The target is a DUF4265 domain-containing protein from Chitinophaga.

Target sequence: MLISAPEQFLRGVCIHDVEIFPIFRPAFINRPPMHEFVKILFRYHSSILEELTAESLWAIPIDKAKGHYEIDSIPLYAPIVTKGDIVFATYEVNEPTLVYQDTILPSGSSTIQVIMMSSSKDVEAIRQLFKLMGCSSAVVNNNYFVIHVPAALDYMPVKRRLEQLSKSGTLDYAEALLSENHQYV

Starting minibinder: MSDKEELLEAVEIFLRAYTGKEKGLSEEELKAAIRRGIERALEFVRRQPESEERRSVEEILEEMLKEVQ

Modelled complex:
Amino acid sequence: MLISAPEQFLRGVCIHDVEIFPIFRPAFINRPPMHEFVKILFRYHSSILEELTAESLWAIPIDKAKGHYEIDSIPLYAPIVTKGDIVFATYEVNEPTLVYQDTILPSGSSTIQVIMMSSSKDVEAIRQLFKLMGCSSAVVNNNYFVIHVPAALDYMPVKRRLEQLSKSGTLDYAEALLSENHQYV
Amino acid sequence: MSDKEELLEAVEIFLRAYTGKEKGLSEEELKAAIRRGIERALEFVRRQPESEERRSVEEILEEMLKEVQ
């Protein structure tokens, strides 16, 4: 299912209002949004599902004529891109949406996939722990969330905490995509 | 995404968690990592609510575990 892009709609506006438009603002504020969001389909191989599968991510157009877009979502499953990457995407004959073709400029950030192994632990408490360390995250379900590690953040403390929680049996984690900034020499 | 597909995606994550952290694994080390990933995935799936989807994924994992002996 589609993952929303909540920040641009949640500032001071109730998200259940289907049409609360800024048209009630003074004319001075009526400038259009400078950004639009598009969906890009990312195909990746899953050995367990026996075929290629796909995930759609939200992105911001950087240069539509060149087909360049910035990924604005933390990938939930696809291990080939991360939030902030500039990618090349095009339409294909049998797809109604843009399809990922290549990464033009990696963001330098990383994506970690986390599965909770203890039913007694609170997913939100664990997510808050990593938020306090400088990460962001998105919840997939009661057992699973993904962490975004910003390019400038030192990954070593984050990894040590993940290892601690894994050894205690609280969770398991996978480094779905580690940027060069977050790899050891 | 269906409940079965969600469980299978979790299995994929466990496999990645145990096979993808180190480079240059020998064939025997990779086999052991795969076995460990399957075992952890099975532990996770068995804790999920009873369902036909759970049983189906359990059977897949049990067969994979036999194959990786």

All the structures and binding outcomes we discuss are computed, not measured.

Our first mutant carries R16S in the binder's first helix and F44W in its second, and predicted affinity falls sharply. In the starting design, R16 hydrogen-bonds to the target's Q113 and lies against P79 and A174, while F44 rests on the target's I115, M117 and N143. The mutant cannot be placed reliably on the target. Serine probably lacks arginine's reach, but we cannot separate the two replacements. The starting sequence remains the working design.

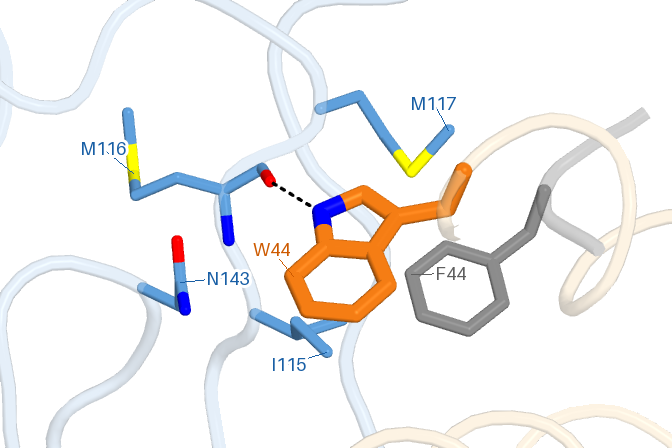
F44W is shown with target residues I115, M116, M117 and N143, with the old side chain in gray, the new in orange and the target's residues in blue. The close-ups each come from a single predicted structure, whose polar contacts are dashed; the text goes by what most predictions agree on, which may be fewer bonds.

Next come K21G, in the loop after helix 1, and E43F, in helix 2. This mutant is predicted to bind more weakly. Glycine gives up the lysine's salt bridge to target E163 and its contact with Y173. Phenylalanine touches target M117 as the glutamate did, but binder R40 loses its contact there. Either loss could contribute.

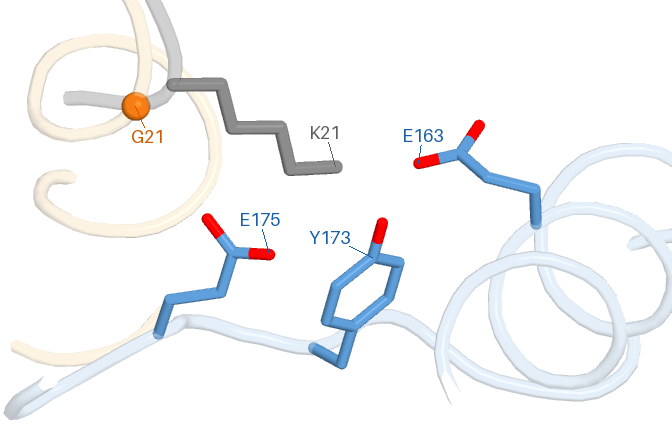
K21G is shown with target residues E163, Y173 and E175.

With I34T alone, in helix 2, predicted affinity rises. Neither side chain makes lasting contact with the target, and binder K21 even loses its salt bridge to target E163, so the contacts do not explain the gain. This mutant becomes the working design.

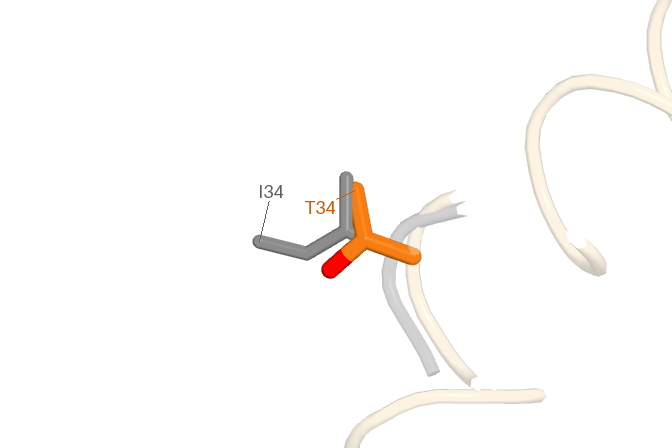
I34T is shown, with no target residue near enough to draw.

Now we take R40M and F44Y, both in helix 2, and predicted affinity is far lower. Binder R40 lies along target M117 and forms a salt bridge with D172. Methionine cannot supply that charge, and tyrosine adds a hydroxyl near the target's hydrophobic I115 and M117. Both are plausible costs, though no dependable complex emerges to check them against.

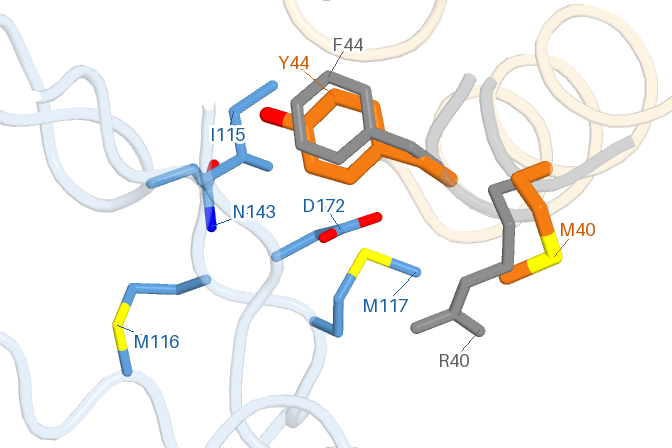
F44Y and R40M appear with target residues I115, M116, M117, N143 and D172.

R54T, in helix 3, is predicted to weaken binding. Neither residue steadily touches the target, so the interface offers no explanation. Perhaps the branched threonine suits this helix less well.

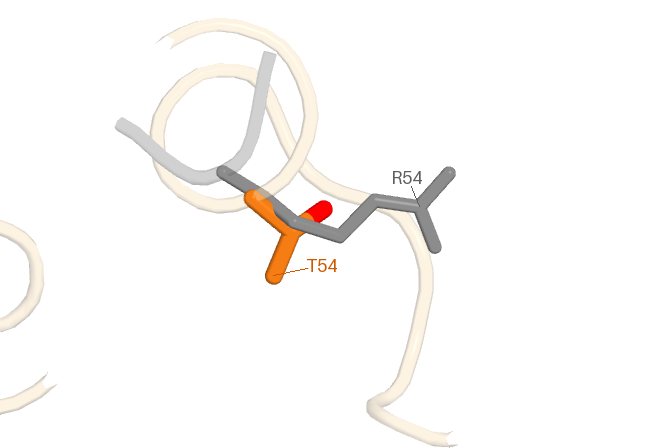
R54T is shown, with no target residue close enough to include.

The next mutant replaces two helix 2 arginines, through R40S and R47I, and scores far below the working design. Its position on the target is uncertain. Serine cannot form the salt bridge to target D172, and isoleucine's side chain cannot reproduce R47's hydrogen bond to the backbone of target M117. As before, a large drop accompanies the loss of R40, though another replacement comes with it.

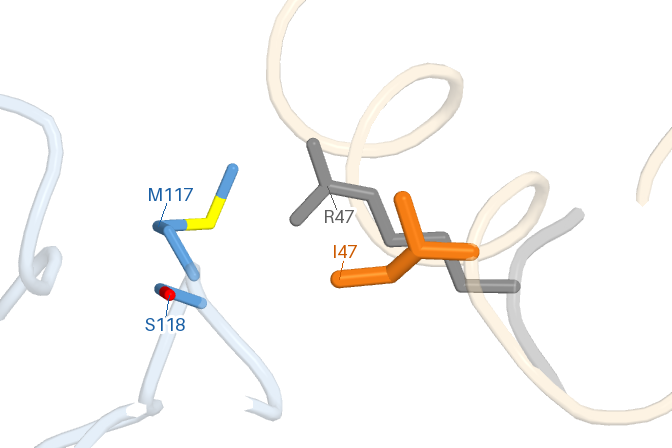
R47I appears beside target residues M117 and S118.

In helix 1, A10N with E12Q is predicted to weaken binding greatly. Binder E12 hydrogen-bonds to the target's S47 and to the backbone of S47 and I48, whereas glutamine finds no lasting partner. Asparagine presses on target I115, which alanine only grazed, and the binder shifts. A carboxylate accepts hydrogen bonds well and may be what holds this target loop, although a polar group against I115 could also hurt.

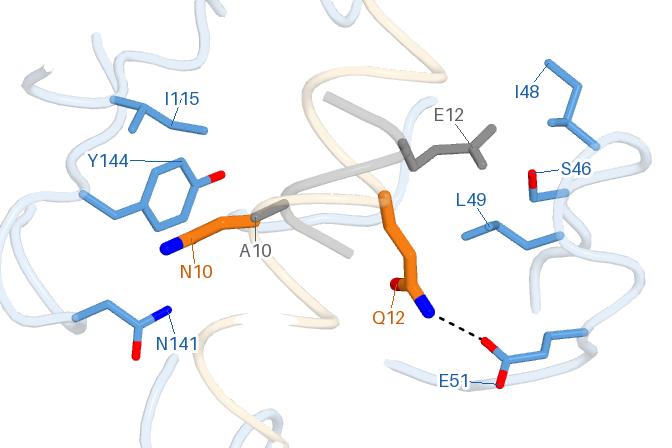
E12Q and A10N are shown among target residues S46, I48, L49, E51, I115, N141 and Y144.

Staying in helix 1, we have L8P and V11A, and predicted affinity falls steeply. In the working design, L8 covers the target's I48 and L49, and V11 also meets I48. The mutant has no trustworthy bound structure. Proline likely disturbs the helix, while alanine offers this greasy patch less surface.

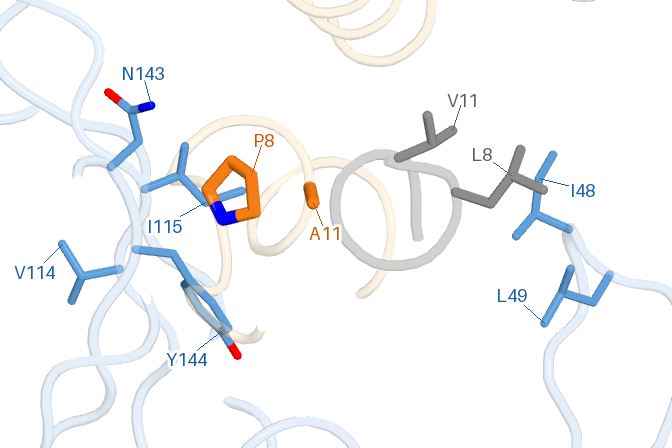
L8P and V11A, overlaid on the earlier design's pose, appear with target residues I48, L49, V114, I115, N143 and Y144.

What about Y18H in helix 1, together with F44W? Predicted affinity is lower. Histidine keeps the tyrosine's hydrogen bond and packing with target D172. Tryptophan keeps the phenylalanine's contacts and adds a hydrogen bond to the backbone of target M116. Binder E12 also gains a hydrogen bond to target S46, and binder K21 recovers its salt bridge. These contacts do not account for the decline, a reminder that added contacts need not improve a prediction.

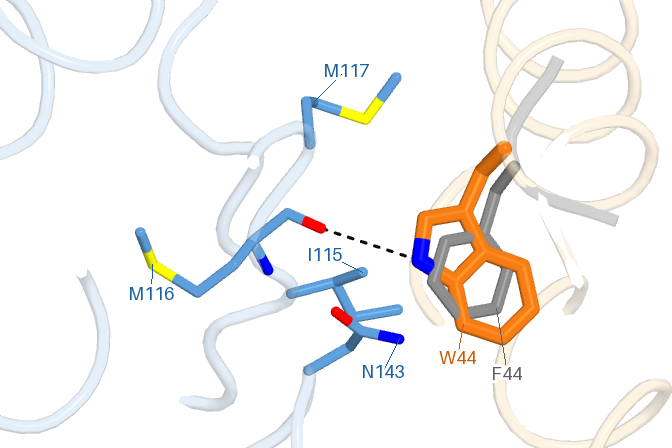
F44W appears with target residues I115, M116, M117 and N143.

Pairing Y18H with the loop replacement K21M gives a mutant that scores below the working design. Histidine still hydrogen-bonds to target D172 but no longer packs there, and methionine loses the lysine's faint contact with target E163 and Y173. Binder E12 loosens its hold on target S47, binder A17 leaves target A174, and binder E5 comes near the like-charged target E51. Both Y18H mutants lose ground, which hints that tyrosine is preferred without proving it.

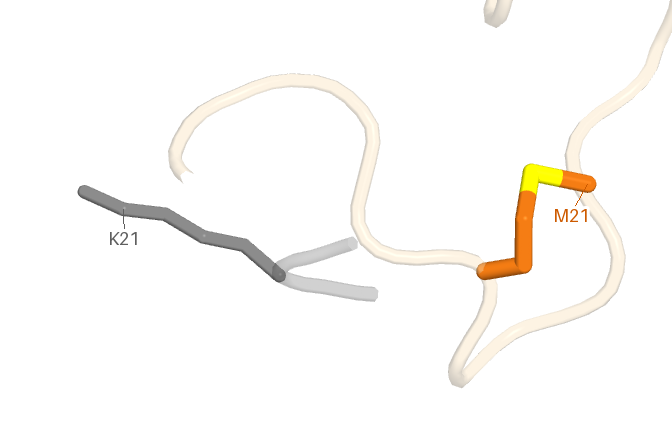
K21M is shown with the old binder overlaid on the new pose and no target residue near enough to draw.

With E9M and I13A, both in helix 1, the binder is predicted to bind much more weakly. Methionine lies against the target's Y44 and Y77 but lacks the glutamate's hydrogen bond to Y44. Binder I13 sits on the target's strand residues Q113, I115 and Y144; alanine reaches none of them and touches Y77 instead. Binder R16 and R40 lose some packing too. Stripping hydrophobic bulk from this surface is a likely cost, though it is not tested alone.

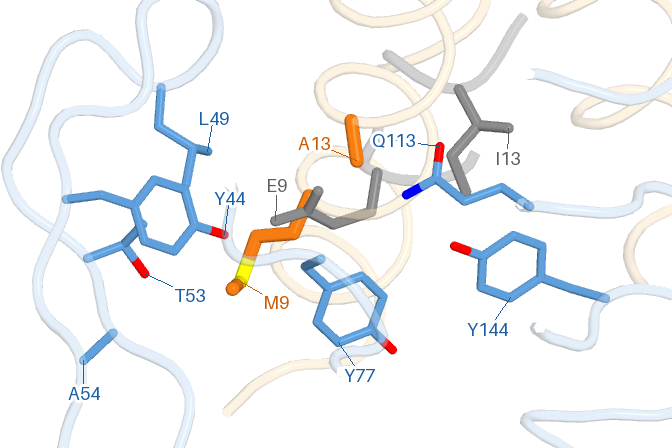
E9M and I13A are shown with target residues Y44, L49, T53, A54, Y77, Q113 and Y144.

Another helix 1 pair, E9Y and R16T, scores far below the working design. Tyrosine keeps the contact with target Y77 but not the hydrogen bond to target Y44. Threonine still meets target A174 but loses P79 and the hydrogen bond to Q113. Binder E12 rearranges, and binder E5 again approaches target E51. Both mutants that shorten R16 fare badly, suggesting that its reach matters.

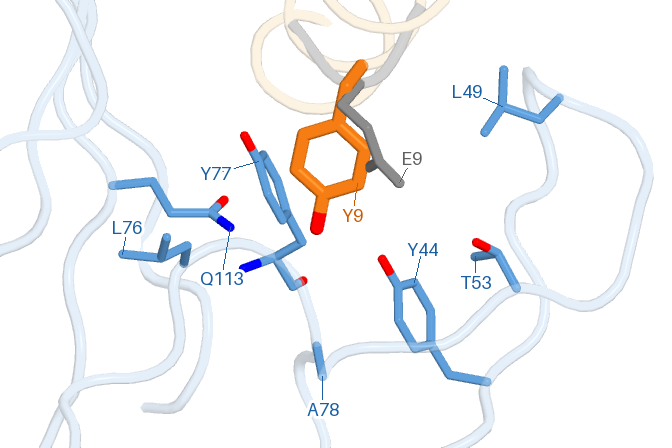
E9Y appears with target residues Y44, L49, T53, L76, Y77, A78 and Q113.

Now consider R40D by itself. Predicted affinity falls a long way, and no reliable placement is found. An arginine that paired with target D172 and lay along M117 becomes a short acid, which would probably repel D172. Here we can assign the loss to position 40.

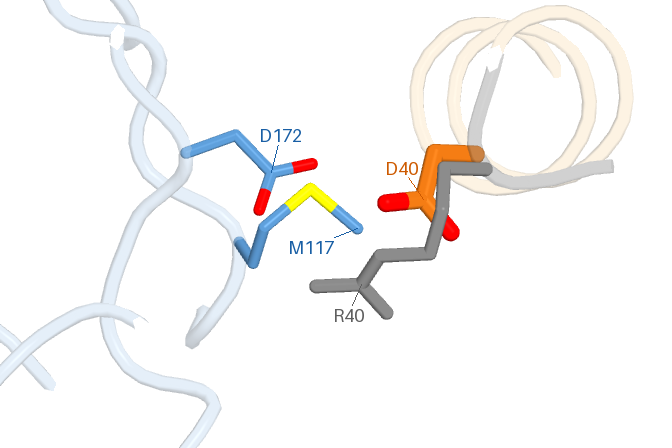
R40D is shown beside target residues M117 and D172.

R47S, also by itself, leaves predicted affinity about the same. Serine loses the hydrogen bond to the backbone of target M117, so that bond seems dispensable. This points toward R40S as the main problem in the earlier pair with R47I, although isoleucine may behave differently from serine. The working design keeps R47 and still carries only I34T.

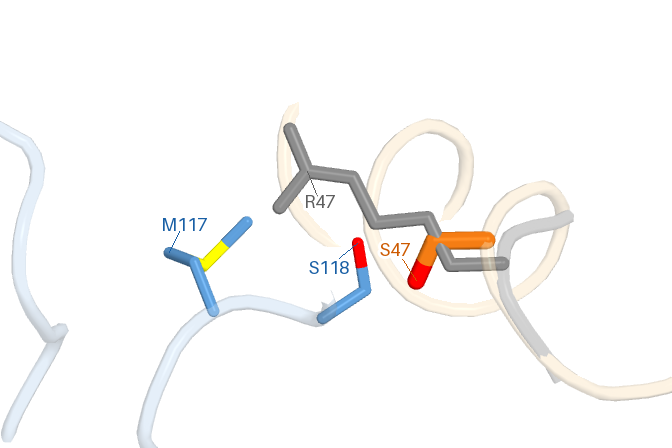
R47S is shown beside target residues M117 and S118.

E9K in helix 1 and E43K in helix 2 reverse two charges, and this mutant is predicted to bind more tightly. The lysines keep the contacts with target Y77 and M117, respectively, while the hydrogen bond to target Y44 disappears. Binder E12 gains a hydrogen bond to target S46 and loses one to the I48 backbone. Positive charge may suit a site bearing the acids E51 and D172, but no new salt bridge appears and neither replacement is isolated. Losing the Y44 bond now looks like a poor explanation for the earlier drops. Both lysines join the working design.

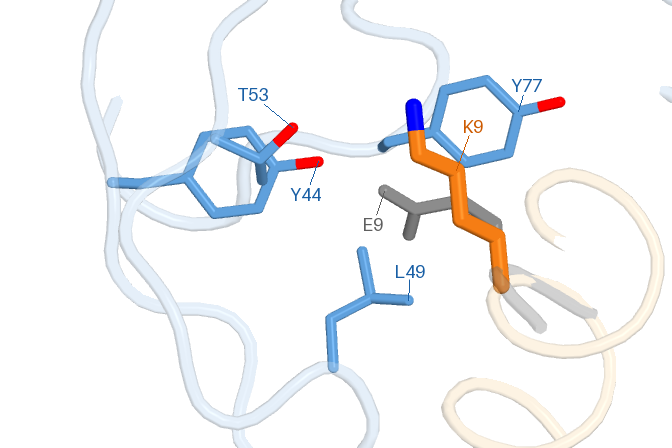
E9K appears with target residues Y44, L49, T53 and Y77.

On that background we add A10L and A17G in helix 1, and predicted affinity is higher. Where alanine only brushed target I115, leucine settles against both I115 and Y144. Glycine keeps just a light touch on target Y173 and A174. Binder Q48 gains a hydrogen bond to target N143, while binder K21 loses one to the backbone of target Y173. Better hydrophobic filling at position 10 is a reasonable inference, but glycine's share is unknown. Both replacements are kept.

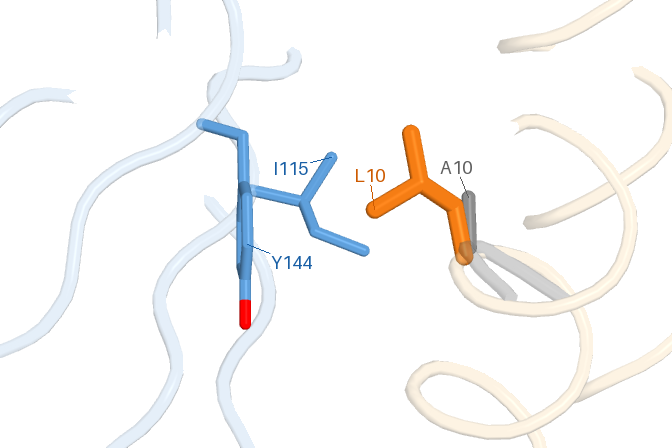
A10L is shown with target residues I115 and Y144.

The best design overall therefore carries E9K, A10L, A17G, I34T and E43K. Its predicted affinity is far higher than the starting design's, and its interface is modelled with confidence. In that model, binder K9 also hydrogen-bonds to target T53.

Final sequence: MSDKEELLKLVEIFLRGYTGKEKGLSEEELKAATRRGIERALKFVRRQPESEERRSVEEILEEMLKEVQ

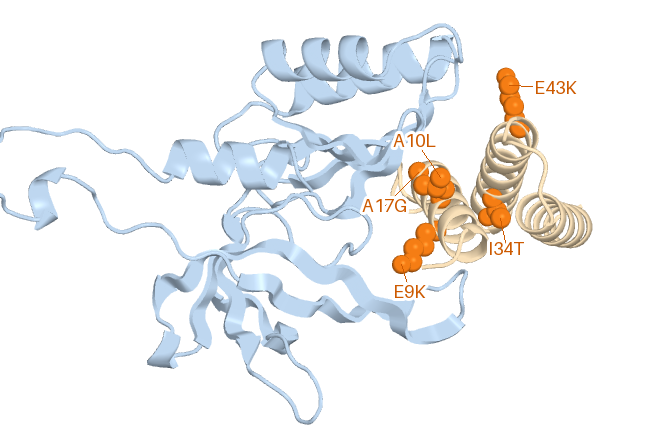
The whole final complex is shown with the target in pale blue, the binder in pale orange and the side chains that differ from the start as orange spheres.

So what does this target want? The predictions favor a hydrophobic face, with binder L10, I13, F14 and F44 covering the target's I115, M117 and Y144, and binder L8, V11 and M64 around target I48. At the edges they favor specific polar partners: glutamate at binder position 12 for the target's S46 and S47, a long arginine at 16 for target Q113, probably tyrosine at 18 for target D172, and, most clearly, arginine at 40 for that same aspartate.

Lysines at binder positions 9 and 43 are favored as a pair, as are leucine at 10 and glycine at 17, while position 47 tolerates serine. Away from the interface, the binder's T34 and R54 are preferred for reasons the contacts do not reveal. The predictions argue against an acid at 40 and, less directly, against shrinking 13 or 16, neutralizing 12, enlarging the ring at 44, or putting proline into the first helix.